Q: The target is diamine N-acetyltransferase from Bacteroidota.

Target sequence: MLNLKGKHISLRALEPNDLDFLYQLENDTSIWEISGTLKPYSKKVLRLYLENAHRDIYDVKQLRLCICNEKDKCIGLVDLFDFDPKNRRAGIGVVISNAADQNKGTGTEVVSLLCEYAFSILDVHQLYANILEGNSASIHLFKKLGFERIGVKKEWIRTKNGFKDEIMYQKINSYES

Starting minibinder: GKEELRALALERLEELRRADENGIFDEQREALLARANDPATSEAELREVIDDAEDYIMFVRLRGRGKDDGRNRL

Modelled complex:
């Protein structure tokens, strides 16, 4: 599980040495708009989080992995969240940390790898993604990978530019039947 | 005073209980509750209870961010 290898990226578990990366990412106020984050994350809390990163997805209902480039540098995070083994489903999310690493096809490879892992190893029946209205790069990525739009939560996210819709995309595992 | 700190500690532990829907910290929360309710617990120990509870709340929020915060940015 530690080394999900793609062509240009790999996905690995979080390690204690990721503290500085997490500190920069989780305190990047540009992502707080959608998270409801109200105050900075201390290194103490992030260190506690890293100490518990080994906990089983069946226990904590989340798997969070570092996205590493060809130089083994962590450039983002990918999540499976709301893991529900009874109903065999999970949510998926991807954050590329720096603008310089965005819009390069990295997310496509990341999501493809994690979908394969989730369907084959975690035995999920479906994956979903929650995408903010206007996030055309993400919409394009998930549609390209076979996710279908299934619903809209109207005015779900408060942003500095008003309330925005949250759009739900879904992929059902077609290889089970 | 001490009783104000105890009240704050109990309030934070209730906040943790509500936030921690998956019970990640149930065992730790119960230990902190016992500490907060013990008449012999010092002011310094009550401040430690408050700090730990607040750290656990922040942890739970971070763990849950894939749902609300890990929204895609590519």
């Amino acid at each position: 599980m530690l080394n999900l290898k793609g062509k240009h990226i790999s996905l690995r578990a979080l390690e204690p040495n990721d503290l500085d990366f997490l500190y920069q990412l989780e305190n990047d106020t540009s992502i707080w708009e959608i998270s409801g984050t109200l105050k900075p994350y201390s290194k103490k809390v992030l260190r506690l989080y890293l100490e518990n990163a080994h906990r089983d997805i069946y226990d904590v209902k989340q798997l969070r992995l570092c996205i590493c480039n060809e130089k083994d540098k962590c450039i983002g995070l990918v999540d499976l969240f709301d893991f529900d083994p009874k109903n065999r489903r999970a949510g998926i999310g991807v954050v590329i940390s720096n603008a310089a690493d965005q819009n390069k096809g990295t997310g496509t490879e990341v999501v493809s790898l994690l979908c394969e892992y989730a369907f084959s190893i975690l035995d999920v029946h479906q994956l979903y993604a929650n995408i903010l209205e206007g996030n055309s790069a993400s919409i394009h990525l998930f549609k390209k990978l076979g996710f279908e739009r299934i619903g809209v939560k109207k005015e779900w996210i408060r942003t500095k530019n008003g309330f925005k819709d949250e759009i739900m995309y879904q992929k059902i595992n077609s290889y089970e039947s | 005073g001490k009783e104000e700190l105890r009240a704050l500690a109990l309030e934070r532990l209730e906040e943790l209980r509500r936030a921690d829907e998956n019970g990640i910290f149930d065992e730790q929360r119960e230990a902190l509750l016992a500490r907060a309710n013990d008449p012999a617990t010092s002011e310094a120990e009550l401040r430690e209870v408050i700090d730990d509870a607040e750290d656990y709340i922040m942890f739970v929020r971070l763990r849950g961010r894939g749902k609300d915060d890990g929204r895609n940015r590519l």

A: All structures and binding outcomes here are computational estimates, with no measurements behind them.

Q: What do L62H and G66W do to the binder?

A: They are predicted to diminish binding, and no reliable pose emerges. The binder's Leu62, in its third helix, originally rests against target Glu26, Tyr41 and Tyr49, while Gly66, in the following loop, grazes target Phe81. Polarity at 62 or bulk at 66 could be responsible.

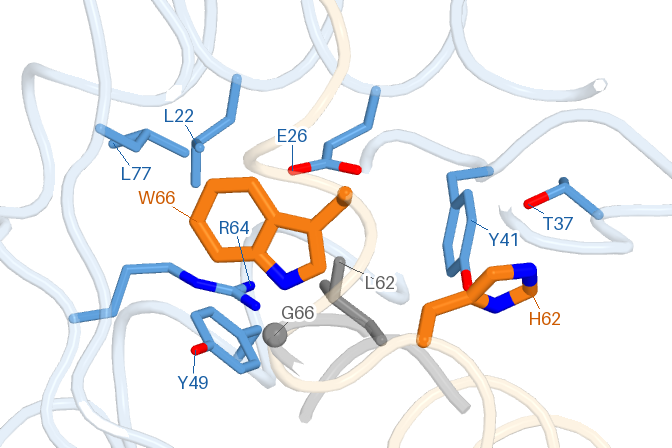
L62H and G66W overlaid on the earlier pose near target Glu26, Tyr41 and Tyr49, with old side chains gray, new ones orange and target residues blue. The close-ups each come from a single predicted structure, whose polar contacts are dashed; some don't hold up in repeat predictions, and the text doesn't count them.

Q: And F59Y with L62R?

A: This step is also predicted to diminish binding, again without a trustworthy pose. Binder Phe59 originally lies against target Leu48, Tyr49 and Asn52. Both substitutions bring polar groups to a largely nonpolar helix face, which may suit it poorly.

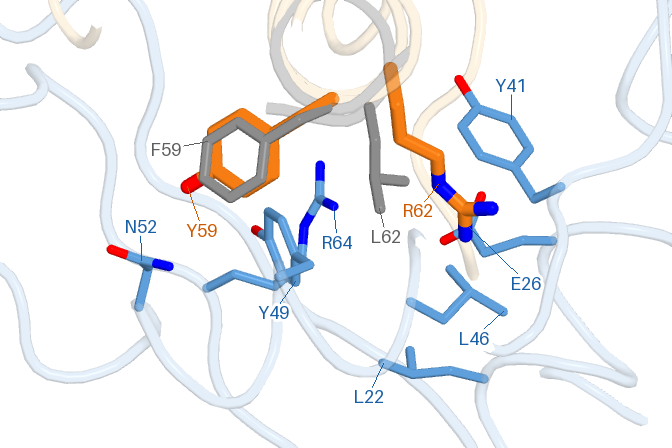
F59Y and L62R overlaid on the earlier pose near target Tyr41, Tyr49 and Asn52.

Q: What about K67T and D68E?

A: Predicted binding is essentially unchanged, so the starting design remains the current lead. In the binder's terminal loop, Thr67 meets target Phe81, where lysine met Asp82. Position 68 only brushes the target with either acid.

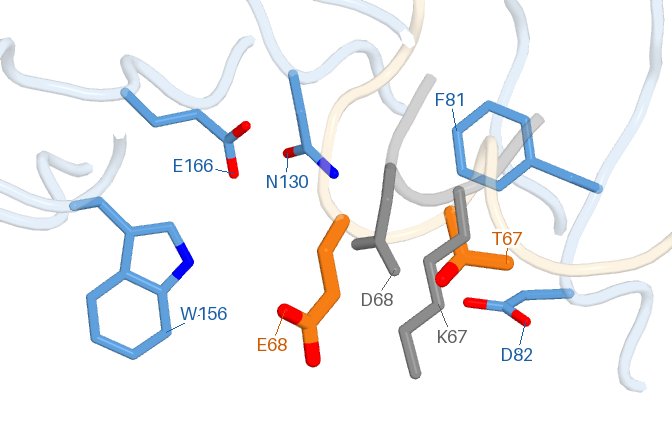
K67T and D68E beside target Phe81, Asp82, Asn130 and Glu166.

Q: How do E30K and R63M fare?

A: They are predicted to boost binding, and both carry forward. Binder Met63 keeps arginine's packing against target Tyr49, Val60 and Gln62, but gives up a hydrogen bond to the Asn52 backbone. An uncharged chain may fit this patch better. Position 30, in the second helix, makes no lasting target contact, though its contribution cannot be excluded.

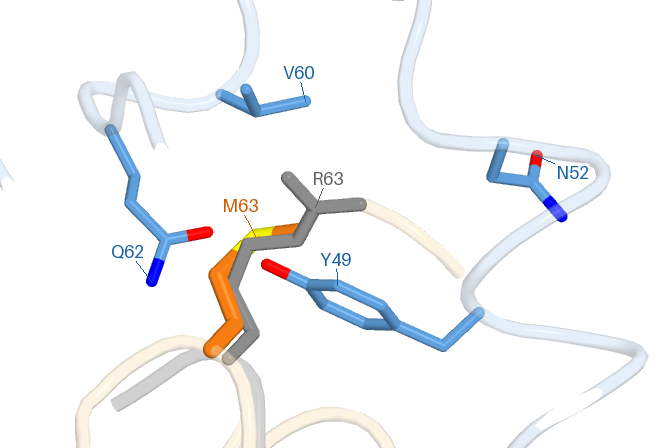
R63M among target Tyr49, Asn52, Val60 and Gln62.

Q: What happens with R65T and R73K?

A: Binding is predicted to stay about level, and the current lead stands. Binder Thr65 loses arginine's salt bridges to target Glu26 and Asp79. Near the binder's tip, Lys73 loses the bridge to target Asp28 but keeps hydrogen bonds to Ser30 and the backbones of Val94 and Ile96. Those bridges appear dispensable, although new backbone bonds elsewhere may compensate.

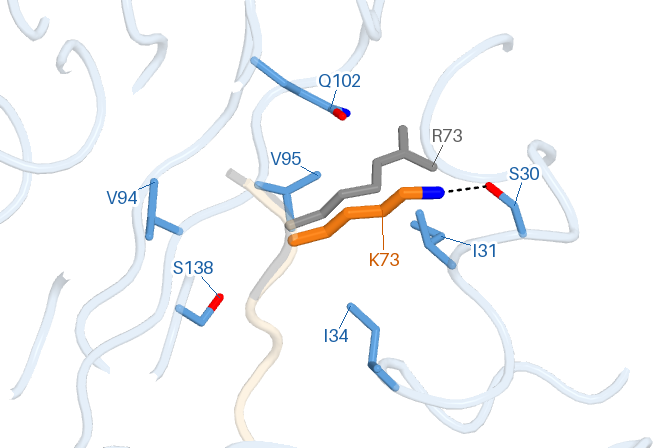
R73K near target Ser30, Val94 and Gln102.

Q: And R65Y with R73Y?

A: Here the pair is predicted to diminish binding. The same salt bridges disappear, as binder Tyr65 turns to target Val60 and Tyr73 settles against Ile31, Ile34 and Val95. Binder Leu74 also loses its backbone bond to target Asn103. Since threonine and lysine are tolerated, the bulky rings or the loss of charge at 73 may matter.

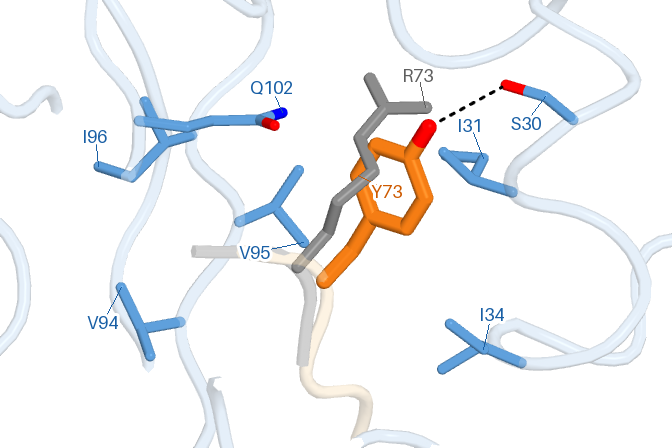
R73Y beside target Ser30, Ile31, Ile34 and Val95.

Q: What comes of M58L and G70F?

A: These substitutions are predicted to diminish binding. On the third helix, binder Leu58 keeps methionine's contacts with target Lys39 and Val45 but loses Tyr41. In the loop, Phe70 forfeits glycine's backbone hydrogen bond to target Glu166 and gains only glancing contacts.

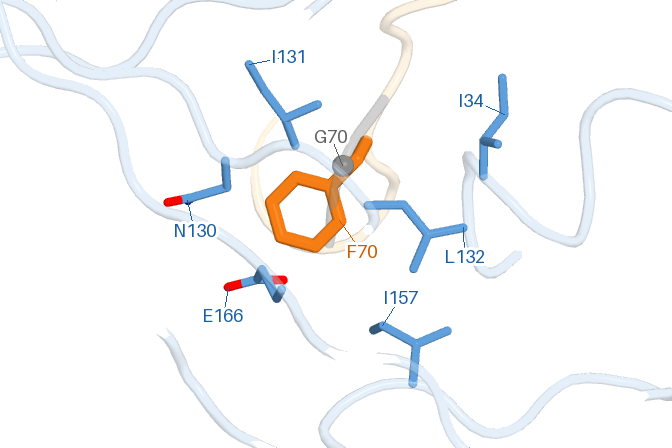
G70F near target Ile34, Asn130 and Glu166.

Q: How about F59D and M63Q?

A: They are predicted to diminish binding sharply. Binder Asp59 hydrogen-bonds to the backbone of target Tyr49 but loses Asn52, while Gln63 no longer packs against Val60 or Gln62. Placing a charge beside target Leu48 and thinning the nonpolar contact probably outweigh the new bond.

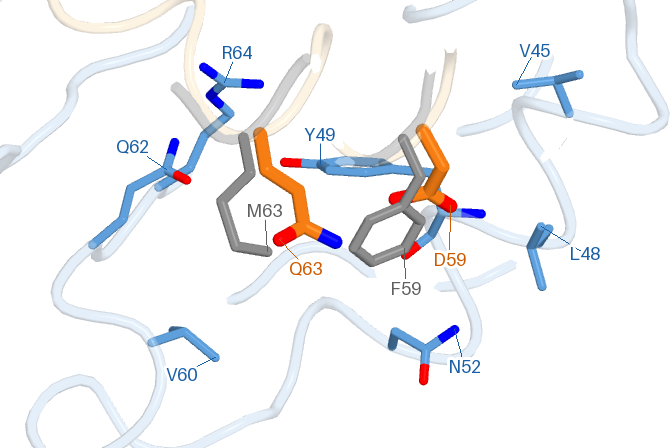
F59D and M63Q facing target Leu48, Tyr49, Val60 and Gln62.

Q: What do M58I and R73L give?

A: This step is predicted to diminish binding greatly, leaving no dependable pose. Isoleucine is shorter and more branched than binder Met58. Leucine cannot make Arg73's side-chain bonds to target Asp28 and Ser30. Either substitution might be the cause.

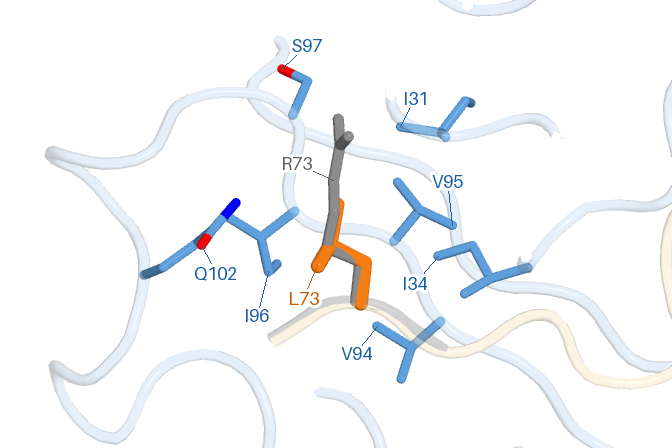
R73L near target Ile31, Val94 and Ile96.

Q: And G64A with R65H?

A: Together they are predicted to boost binding, and they join the current lead. Binder Ala64 has no stable target contact but may steady the end of the helix. His65 trades arginine's salt bridges for hydrogen bonds to target Tyr41 and the Ser35 backbone, and no longer sets a positive charge beside target Arg64. Binder Gly66 gains a backbone bond to target Asn130.

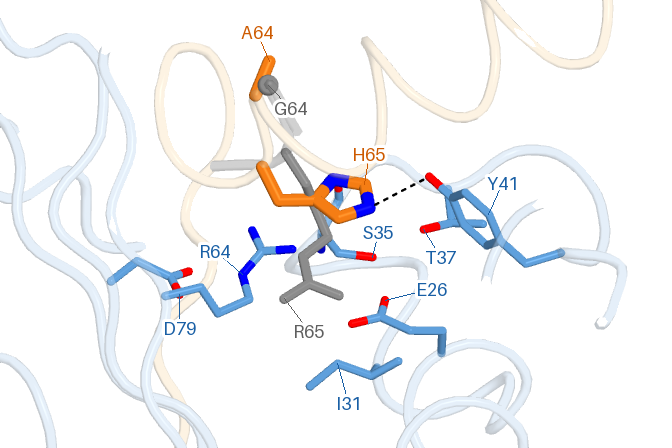
G64A and R65H near target Ser35, Tyr41 and Arg64.

Q: What about H65R and G66A?

A: The pair is predicted to diminish binding substantially. Binder Arg65 regains its bridge to target Glu26, and Ala66 meets Asp79 and Phe81. However, binder positions 66 and 67 lose backbone bonds to target Asn130, as do 69 and 70 to Glu166. Earlier leads accommodate Arg65, so suspicion falls on losing glycine's flexibility, though that change is not isolated.

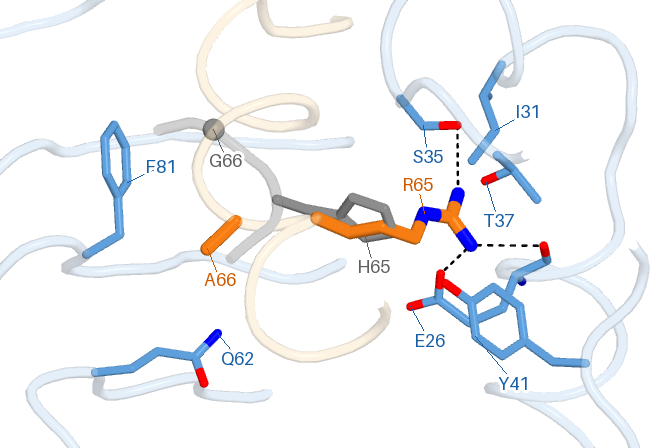
H65R and G66A near target Glu26, Ser35, Tyr41 and Phe81.

Q: How do K67R and N72L turn out?

A: They are predicted to diminish binding. Binder Arg67 preserves lysine's contacts, including a salt bridge to target Asp82. Leu72 gains packing, notably with target Ile131, but cannot make asparagine's hydrogen bonds to the Val94 and Asn130 backbones. This site seems to favor a polar side chain that can satisfy them.

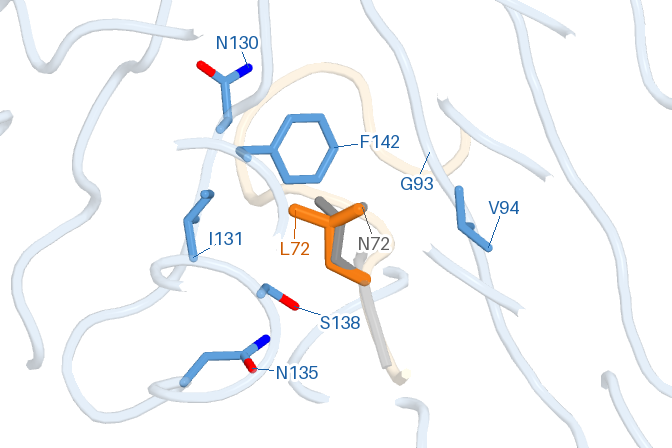
N72L among target Val94, Asn130, Ile131 and Phe142.

Q: And M58D with G70H?

A: Their predicted effect is to diminish binding markedly. Binder Asp58 forms a salt bridge with target Lys39, but places a charge against Tyr41 and Val45. His70 swaps the Glu166 bond for bonds to the target's Glu33 and Ile34 backbones. Binder Asp69 ends up near target Asp79, and Gly66 loses its Asn130 bond, suggesting an unfavorably rearranged loop.

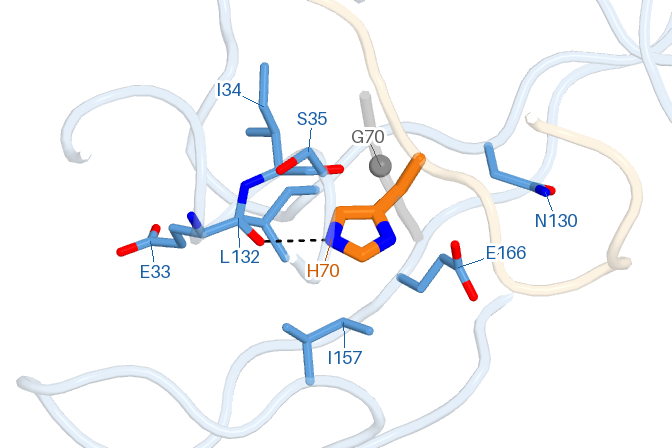
G70H near target Glu33, Ile34, Asn130 and Glu166.

Q: What do D55A and F59I do?

A: This step is predicted to boost binding, and both substitutions are kept. Binder Ala55 gives up a salt bridge to target Lys44 and only skims Val45 and Leu48. Ile59 retains target Leu48 and Tyr49, while binder Phe25 takes over the contact with Asn52. Smaller nonpolar side chains may let the helix seat better, but the contacts alone do not establish why.

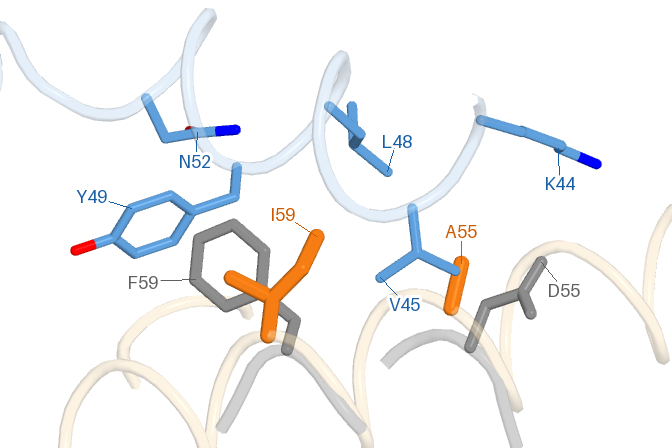
D55A and F59I facing target Lys44, Val45, Leu48 and Tyr49.

Q: What about Y56M and L62F?

A: They are predicted to diminish binding strongly. Binder Met56 only grazes target Leu48, which tyrosine packed against. Phe62 adds contacts with target Leu46 and Arg64, yet binder Met63 loses Val60 and Phe25 loses Asn52. The larger ring may push its neighbors out of place.

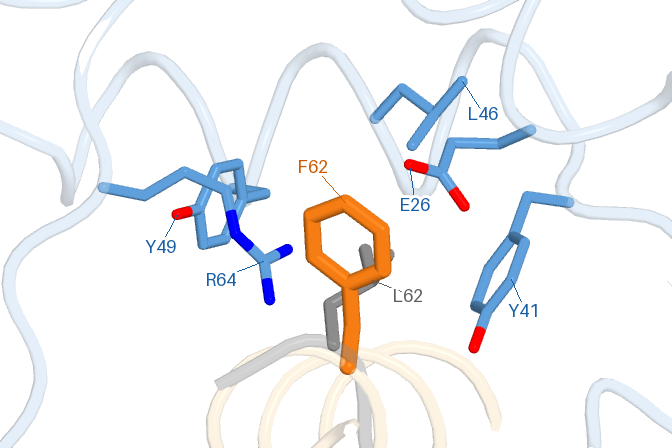
L62F among target Glu26, Tyr41, Leu46, Tyr49 and Arg64.

Q: And M63Y with K67M?

A: The combination is predicted to diminish binding. Binder Tyr63 keeps methionine's partners. Met67 abandons target Phe81, the Asp82 salt bridge and the Asn130 backbone bond, moving to Leu77, Asp79, Gly93 and Val95. Threonine is tolerated at 67 in an earlier step, so this relocation may matter more than the missing charge.

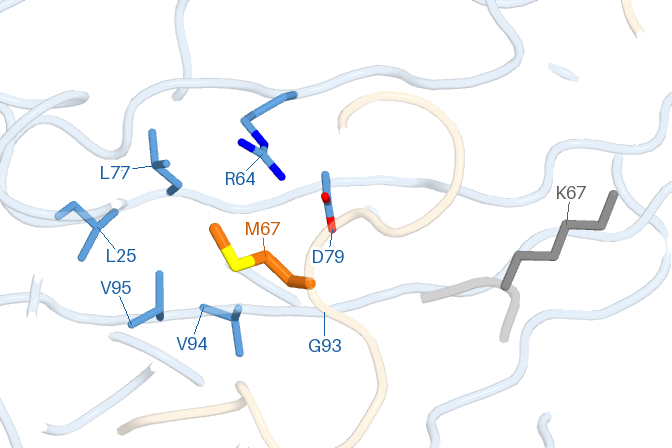
K67M near target Leu77, Asp79 and Val95, with the old binder overlaid on the new pose.

Q: Which design comes out best overall?

A: The one carrying E30K, D55A, F59I, R63M, G64A and R65H. It is predicted to bind far better than the start, with a confidently modelled interface.

Its sequence: GKEELRALALERLEELRRADENGIFDEQRKALLARANDPATSEAELREVIDDAEAYIMIVRLMAHGKDDGRNRL

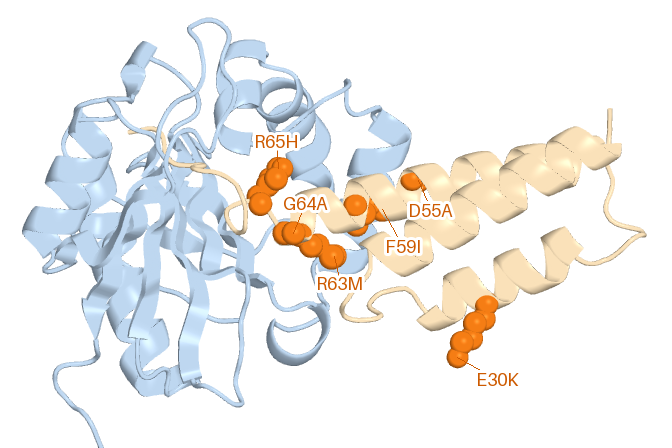
The final complex, with the target pale blue, the binder pale orange and side chains that differ from the start as orange spheres.

Q: What does this target want from a binder?

A: The predictions favor a largely nonpolar helix face followed by a flexible, hydrogen-bonding tail. Because substitutions come in pairs, individual preferences remain inferences.

On the helix, binder Tyr56, Met58, Ile59, Leu62 and Met63 cover target Tyr41, Val45, Leu48, Tyr49 and Val60. Methionine appears to suit 58 and 63, and medium aliphatic side chains 59 and 62, with alanine at 55 and 64.

In the tail, the predictions favor histidine at 65 and glycine at 66 and 70, whose backbones bond to target Asn130 and Glu166. Binder Lys67 pairs with target Asp82, though threonine is tolerated. Binder Asn72 bonds to the target backbone, and a long basic residue at 73 reaches target Ser30 while its main chain pairs with Val94 and Ile96. Binder Leu74, never varied, rests against target Val94 and Leu141.

The predictions discourage acids at 58 and 59, polar or larger residues at 62, replacing either of those glycines, and trading the polar side chains at 72 and 73 for hydrophobic ones. Extra contacts or salt bridges alone do not reliably improve predicted binding.